Substitutions in a minibinder against a Weeksellaceae HNH domain-containing protein

A leucine near the start of a target helix stands out in this site, where it meets side chains from both the second and third helices of the binder. The target is an HNH domain-containing protein from Weeksellaceae, and the starting design is a 64-residue helical minibinder.

Target sequence: MQNYYSTEFHDIRICNNCQFQTIQRFDDCCENPDQIIVNDASFFPNFRLYKQCRNCGGAKRNFPLKYTDDIEVRGEFDLEYFERWRNKVSFDKKIVYESVSHSNYLSSPLGKYHRYLESPEWKAKRKIVFERDENICQECKKKPAFHVHHLTYQNIFNEKLEDLISVCTQCHSMIHYQELMKKIEDLKNKK

Starting binder: QLSAVDKLIELAEKAVEDFGDAPDADFLEFAIQRLEEAIDDDDDEAIEQIYNELRYAVRMRASQ

Predicted starting complex, target first:
């Protein structure tokens, strides 16, 4: 069974197993579309024809219709009505995407790892590693340790103690910055 | 999606410069390792997902 909710312009589906949310914009401009062909008078004397909904103002201005003898123009394009509709769609999209992004982050691997690092389980493991290392930085062997560094991320959430070392603030910053900058440089060079 | 990988690399570079020496920089290393693997595998779906995760994480940290 899949959970749903909707806003005025979007349908949001929620996976029951992983809680991942997907967003689908409704195809129609509103619940009760009533499209008529209108002419954009700002292009006078040339025709510029759109379909515009009489019930909401929605239109697709990027897809003008070609004039033919068969086309019955039934009104003038209402720019202000269109702009109100576009603003409502844009605001709805902003709210929906922010909400879904937050929820998807919380259920994502990165969000779960971030929460784990704040957990009592991780804090207890940090204490064990500091005690093993006698509170001394294992990189420089000179300064007090204040951080636990992962030698591998293979067993995150259930790390073996040999995967972890105590490091001082200076070594922690240097190791992370150097490793991350090297990875960034390698990625740039693969391009 | 002409620059999806380029956008993600640029985002990762900014994040490392801004937060690479922070106490919780491990999340950046985890994210960048996942990115490296996704690029090596040509997994465009994973690249997009990692971009969204990292972008969100960076915005949350910047607001602290």
């Amino acid at each position: 069974m899949q959970n749903y909710y909707s806003t005025e312009f979007h349908d949001i589906r929620i996976c029951n197993n992983c809680q991942f949310q997907t967003i689908q914009r409704f195809d129609d401009c509103c619940e009760n579309p009533d499209q008529i062909i209108v002419n954009d008078a700002s292009f006078f004397p040339n025709f510029r024809l759109y379909k515009q909904c009489r019930n909401c103002g929605g239109a697709k201005r990027n897809f003008p219709l070609k004039y033919t003898d068969d086309i019955e123009v039934r009104g003038e394009f209402d720019l202000e009505y269109f702009e109100r509709w576009r603003n409502k769609v844009s605001f709805d999209k902003k709210i929906v995407y922010e909400s879904v992004s937050h929820s998807n982050y919380l259920s994502s691997p990165l969000g779960k790892y971030h929460r784990y690092l704040e957990s009592p389980e991780w804090k207890a493991k940090r204490k064990i590693v500091f005690e093993r290392d006698e509170n001394i930085c294992q990189e420089c062997k000179k300064k007090p340790a204040f951080h636990v560094h992962h030698l591998t991320y293979q067993n995150i959430f259930n790390e073996k103690l040999e995967d972890l070392i105590s490091v001082c603030t200076q070594c922690h910053s240097m190791i992370h910055y150097q490793e991350l900058m090297k990875k960034i440089e390698d990625l740039k060079n693969k391009k | 999606q002409l620059s999806a990988v380029d956008k993600l690399i640029e985002l990762a570079e900014k994040a490392v410069e801004d937060f690479g020496d922070a106490p919780d920089a491990d999340f950046l290393e985890f994210a960048i390792q996942r990115l490296e693997e996704a690029i090596d595998d040509d997994d465009d779906e994973a690249i997009e997902q990692i971009y969204n995760e990292l972008r969100y994480a960076v915005r949350m940290r910047a607001s602290q």

All structures here are computed models of target and binder, and the binding outcomes are predictions drawn from them, not measurements. Each round makes substitutions in the baseline, meaning the best binder so far, and is judged against it.

Round 1. Per the model, combining V16L, Q33N and R34Q probably lowers affinity for the target. In the baseline, binder V16 rests against target Y177 and L180, binder Q33 grazes target Y153 and K183, and binder R34 lies on target P109. The variant cannot be placed reliably, so the loss has no clear structural explanation. The starting design remains the baseline.

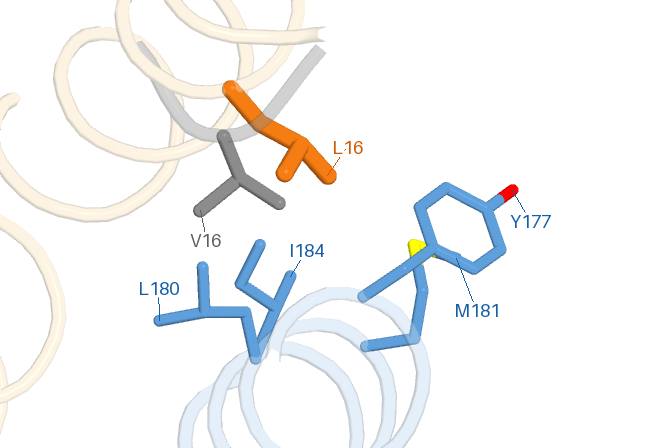
V16L beside target Y177, L180, M181 and I184, with the old side chain gray, the new one orange and target residues blue. The close-ups each come from a single predicted structure, whose polar contacts are dashed; the text goes by what most predictions agree on, which may be fewer bonds.

Round 2. If the binder takes on V16I, D26S and L35F, its predicted engagement with the target is severely impaired. Binder D26 originally hydrogen-bonds to target H150 and H176, and binder L35 contacts target L187. Serine may be too short to keep those bonds, but the variant has no dependable pose, and either enlarged hydrophobic side chain could also contribute. None is kept.

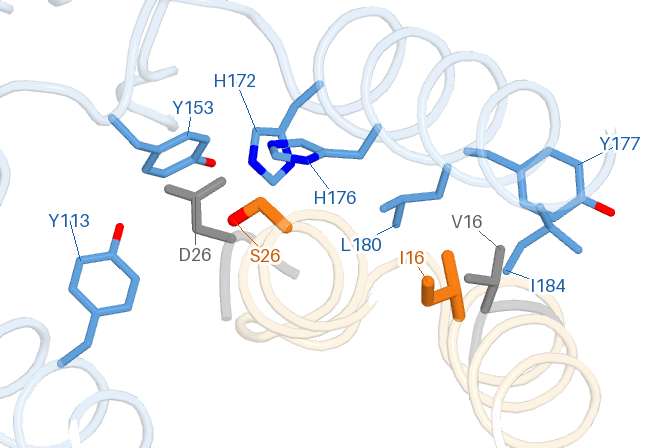
D26S and V16I, laid onto the baseline pose, with target Y113, Y153, H176, Y177 and L180.

Round 3. Binding-wise, the E53I variant is predicted to be much worse, and it is dropped. Binder E53 sits against target S108 and L110, where a loop turns into a helix. A flexible, acidic side chain plausibly suits a helix's amino end better than branched, nonpolar isoleucine, though the variant's placement is too uncertain to show this.

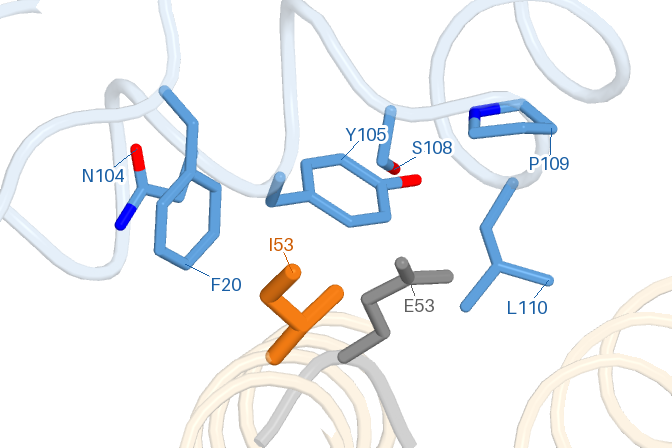
E53I with target Y105, S108, P109 and L110.

Round 4. Per the model, A57L probably lowers affinity sharply. The methyl group of binder A57 lies against target Y105. No reliable complex emerges with leucine, and a reasonable inference is that this close approach leaves little room for bulk. Alanine stays.

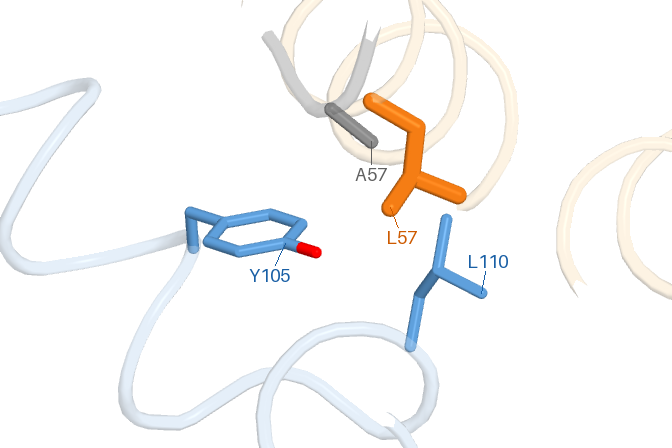
A57L, laid onto the baseline pose, with target Y105 and L110.

Round 5. With V16A, R34E and E36D, the binder's engagement is expected to be greatly impaired. The original residues contact target Y177 and L180, P109, and L187, respectively. Shortening them could thin the packing across the site, and R34E also reverses a charge. These effects cannot be separated, and the variant has no trustworthy pose. The baseline stands.

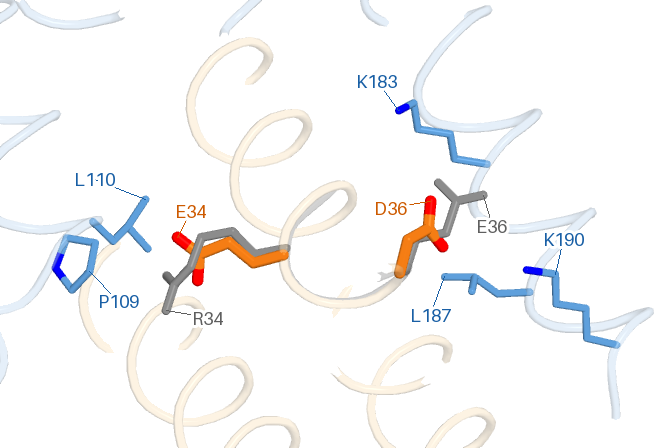
E36D and R34E, laid onto the baseline pose, with target P109, L110, K183, L187 and K190.

Round 6. The R34Y variant is far weaker in predicted binding and is set aside. Binder R34 leans on target P109. Aromatic rings often pack well on proline, but a rigid ring may not fit where flexible arginine does. The model does not settle on a placement, so the cause remains open.

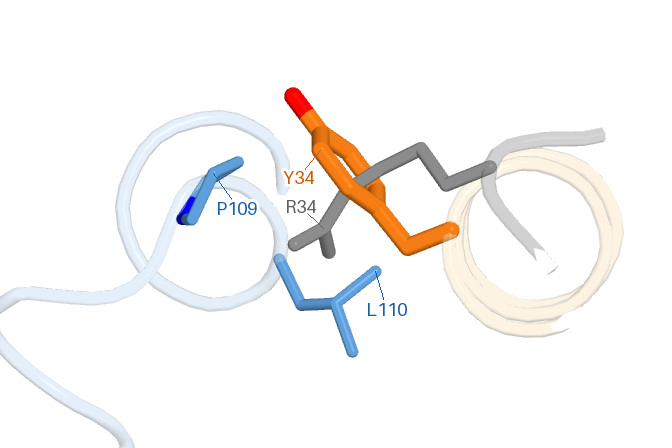
R34Y with target P109 and L110.

Round 7. Per the model, E29G probably boosts affinity by a large margin. Binder E29 hydrogen-bonds to target Y153 and H176, but also holds its negative charge near target E179. Glycine gives up those bonds and only brushes target Y153 and L180. Meanwhile, binder Q33 gains a hydrogen bond to the backbone of target Y153, binder A25 leaves target H176, and binder E13 comes near the like-charged target E185. Relief of repulsion or crowding around binder position 29 may outweigh the costs. E29G enters the baseline.

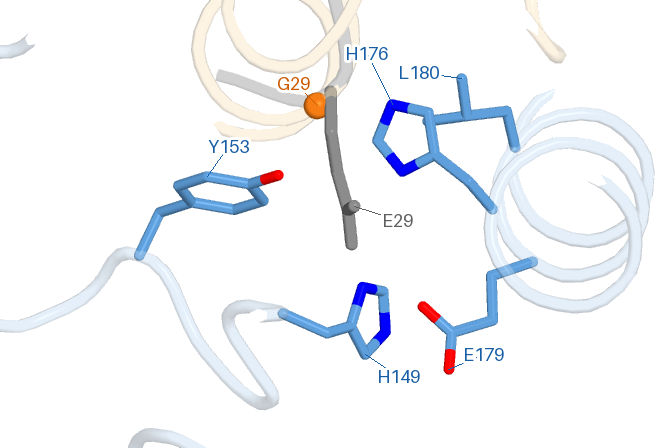
E29G with target H149, Y153, H176, E179 and L180.

Round 8. If the binder takes on V16L, A22H and Q33N, its modeled engagement falls steeply. Binder L16 keeps valine's contacts with target Y177, L180 and M181, and binder position 22 still only skims target H172. Binder N33, a methylene shorter than glutamine, loses the backbone hydrogen bond and packing at target Y153. That is a plausible cause, although it is not isolated. New bonds from binder D26 to target H150 and Y153 do not rescue the variant, which is dropped.

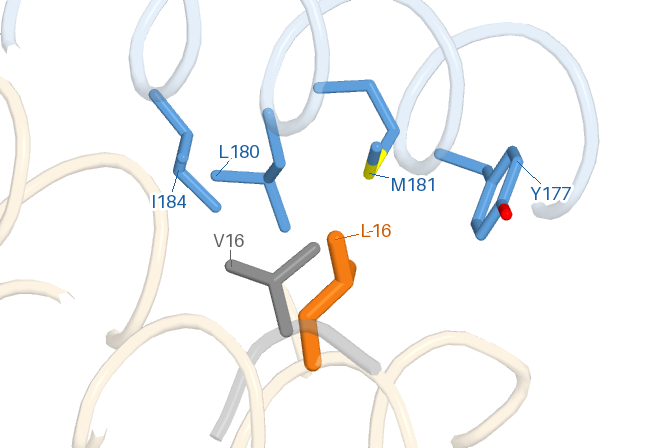
V16L with target Y177, L180, M181 and I184.

Round 9. Binding-wise, the variant carrying V5W, F27H and E53F is predicted to be heavily impaired. In the baseline, binder V5 hardly reaches target K191, while binder F27 nestles among target L110, Y113 and H114. Binder E53 now hydrogen-bonds to the backbone of target L110, which a phenylalanine side chain cannot do. A more polar ring at binder position 27 may cost packing too, but there is no reliable pose to check either idea. The baseline holds.

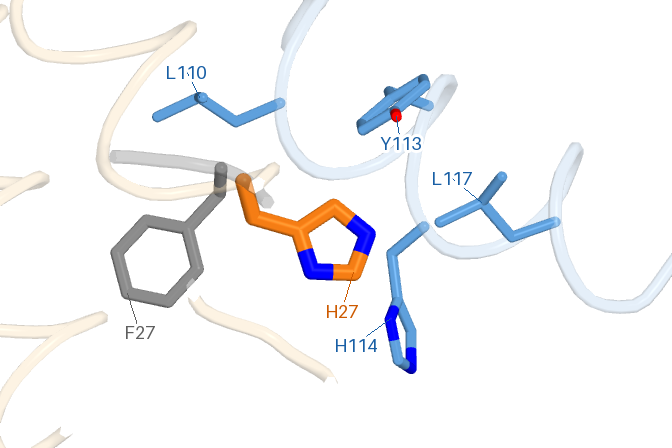
F27H with target L110, Y113, H114 and L117.

Round 10. Per the model, I9H, R59N and M60H together probably lower affinity a great deal. Binder I9 lies along target L187 and K188, whereas histidine contacts target I184. Binder N59 loses arginine's salt bridge to target E98, although binder H60 hydrogen-bonds to that glutamate. Binder E13 also loses its packing on target I184 and its salt bridge to target K188, suggesting that the first helix is less well seated. The set is discarded.

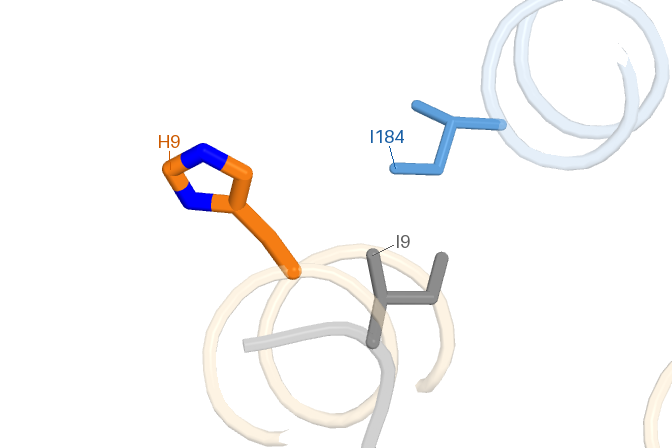
I9H with target I184, the old binder laid onto the new pose.

Round 11. If the binder takes on V5A, F27L and I39M, its predicted engagement is enhanced. Binder L27 keeps phenylalanine's contacts with target L110, Y113 and H114 and adds target L117. Binder A5 has no persistent contact, and binder M39 lightly touches target K190 and K191 as well as L187. Binder D26 gains packing on target Y113 and hydrogen bonds to target H150 and Y153. Leucine may let this end of the second helix settle better, but no single substitution can be credited. All three join the baseline.

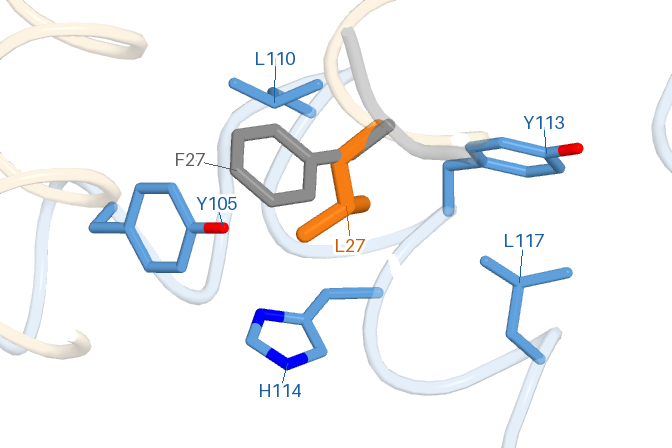
F27L with target Y105, L110, Y113, H114 and L117.

Round 12. The variant with V16L, A22H and E53D is much worse in computed binding. Binder L16 again keeps valine's partners, and binder H22 makes no lasting contact. Binder D53 touches target Y105 and L110 but lacks glutamate's bond to the L110 backbone. Binder D26 also loses the contacts gained in round 11. The missing polar bonds may explain the decline, and the baseline is retained.

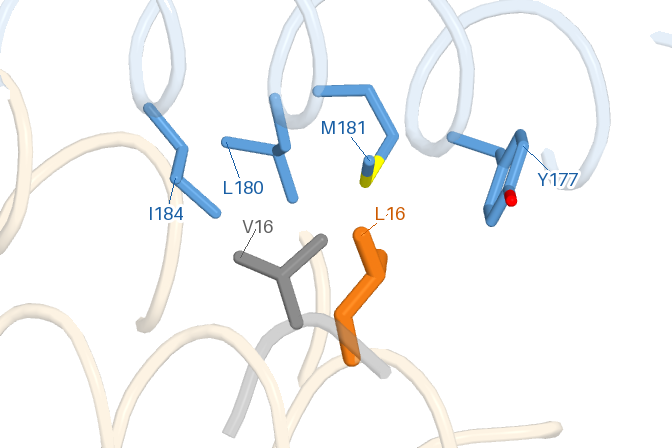
V16L among target Y177, L180, M181 and I184.

Round 13. Per the model, V16F, D26S and A57P together probably weaken affinity severely. Binder S26 loses aspartate's hydrogen bonds to target H150 and Y153, leaving only glancing contacts. Binder F16 trades target M181 for H176. Binder P57 still meets target Y105, but proline tends to distort helices, and nearby binder M60 loses its contact with that tyrosine. Any of these could contribute, and none is carried forward.

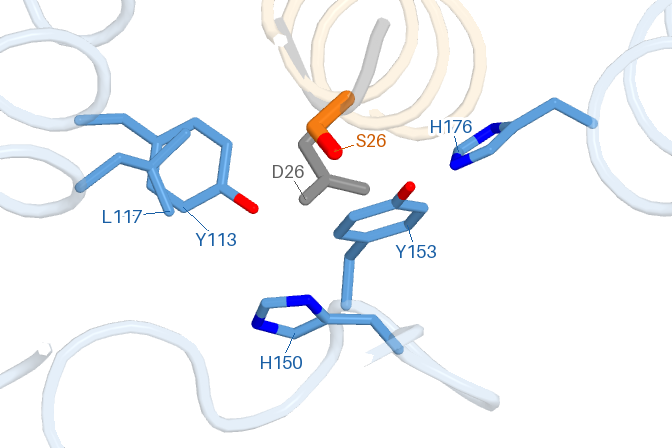
D26S with target Y113, L117, H150, Y153 and H176.

Round 14. With E53D alone, the binder's engagement is expected to be strongly impaired. Aspartate hydrogen-bonds to target S108 and still touches target L110, but the bond to the L110 backbone is gone. Binder D26 and L27 both lose packing on target Y113, and L27 also loses target L117. Since the charge is unchanged, glutamate's extra reach appears to matter, and this substitution alone could account for round 12. Glutamate stays.

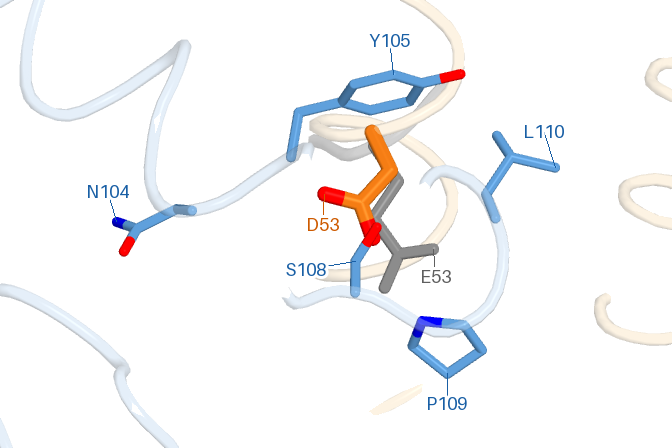
E53D with target N104, Y105, S108, P109 and L110.

Round 15. Binding-wise, the S63K variant is predicted to be essentially unchanged. Binder S63 has no stable contact, and lysine only grazes target E98. The opposite charges form no salt bridge, perhaps because this end of the binder is exposed and mobile. The substitution is not adopted.

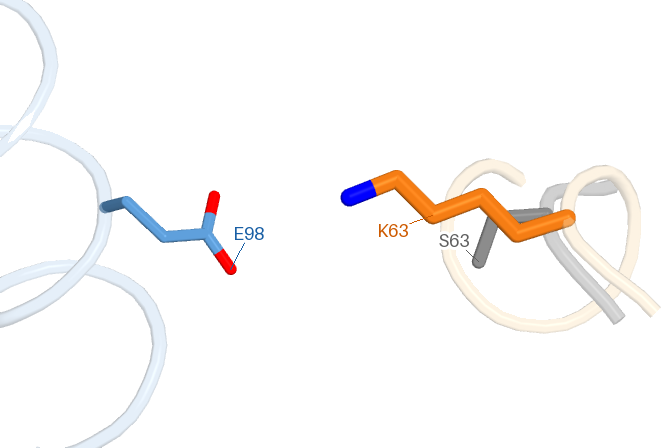
S63K with target E98.

The best design is the round 11 baseline, carrying V5A, F27L, E29G and I39M. It is predicted to bind far better than the starting design, and its interface is modeled with confidence.

Final binder: QLSAADKLIELAEKAVEDFGDAPDADLLGFAIQRLEEAMDDDDDEAIEQIYNELRYAVRMRASQ

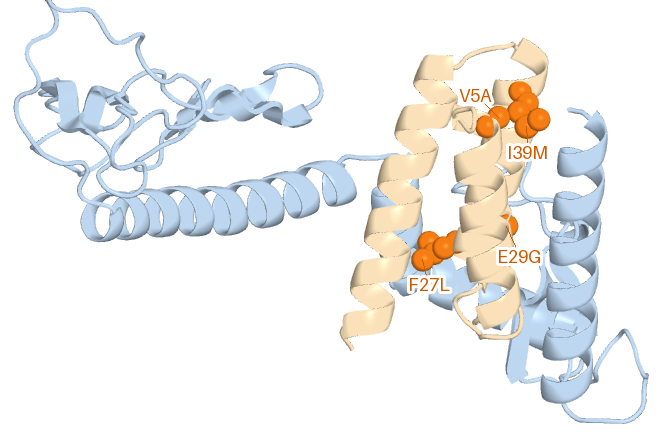
The whole final complex, with the target pale blue, the binder pale orange and side chains that differ from the start as orange spheres.

The predictions favor a binder that surrounds target L110, with hydrophobic side chains at binder positions 27 and 30 and a glutamate at 53 long enough to bond to the target backbone. Along the target helix running from Y177 to K188, they favor aliphatic packing from binder I9, V16, L28, I32 and L35, flanked by acidic D6, E13, E36 and D40 paired with target lysines. Binder D26 and Q33 supply hydrogen bonds around target Y153, binder Y56 bonds to target H102, and binder R59 pairs with target E98. Most of these roles rest on modeled contacts or grouped substitutions.

The single substitutions give the firmest guidance. At binder position 29, near target E179, the predictions favor glycine over glutamate even at the cost of hydrogen bonds. They also favor keeping a small alanine at binder position 57 against target Y105, and arginine at binder position 34 against target P109. The binder changes they disfavor are leucine's bulk at 57, tyrosine at 34, and a shorter or nonpolar side chain at 53.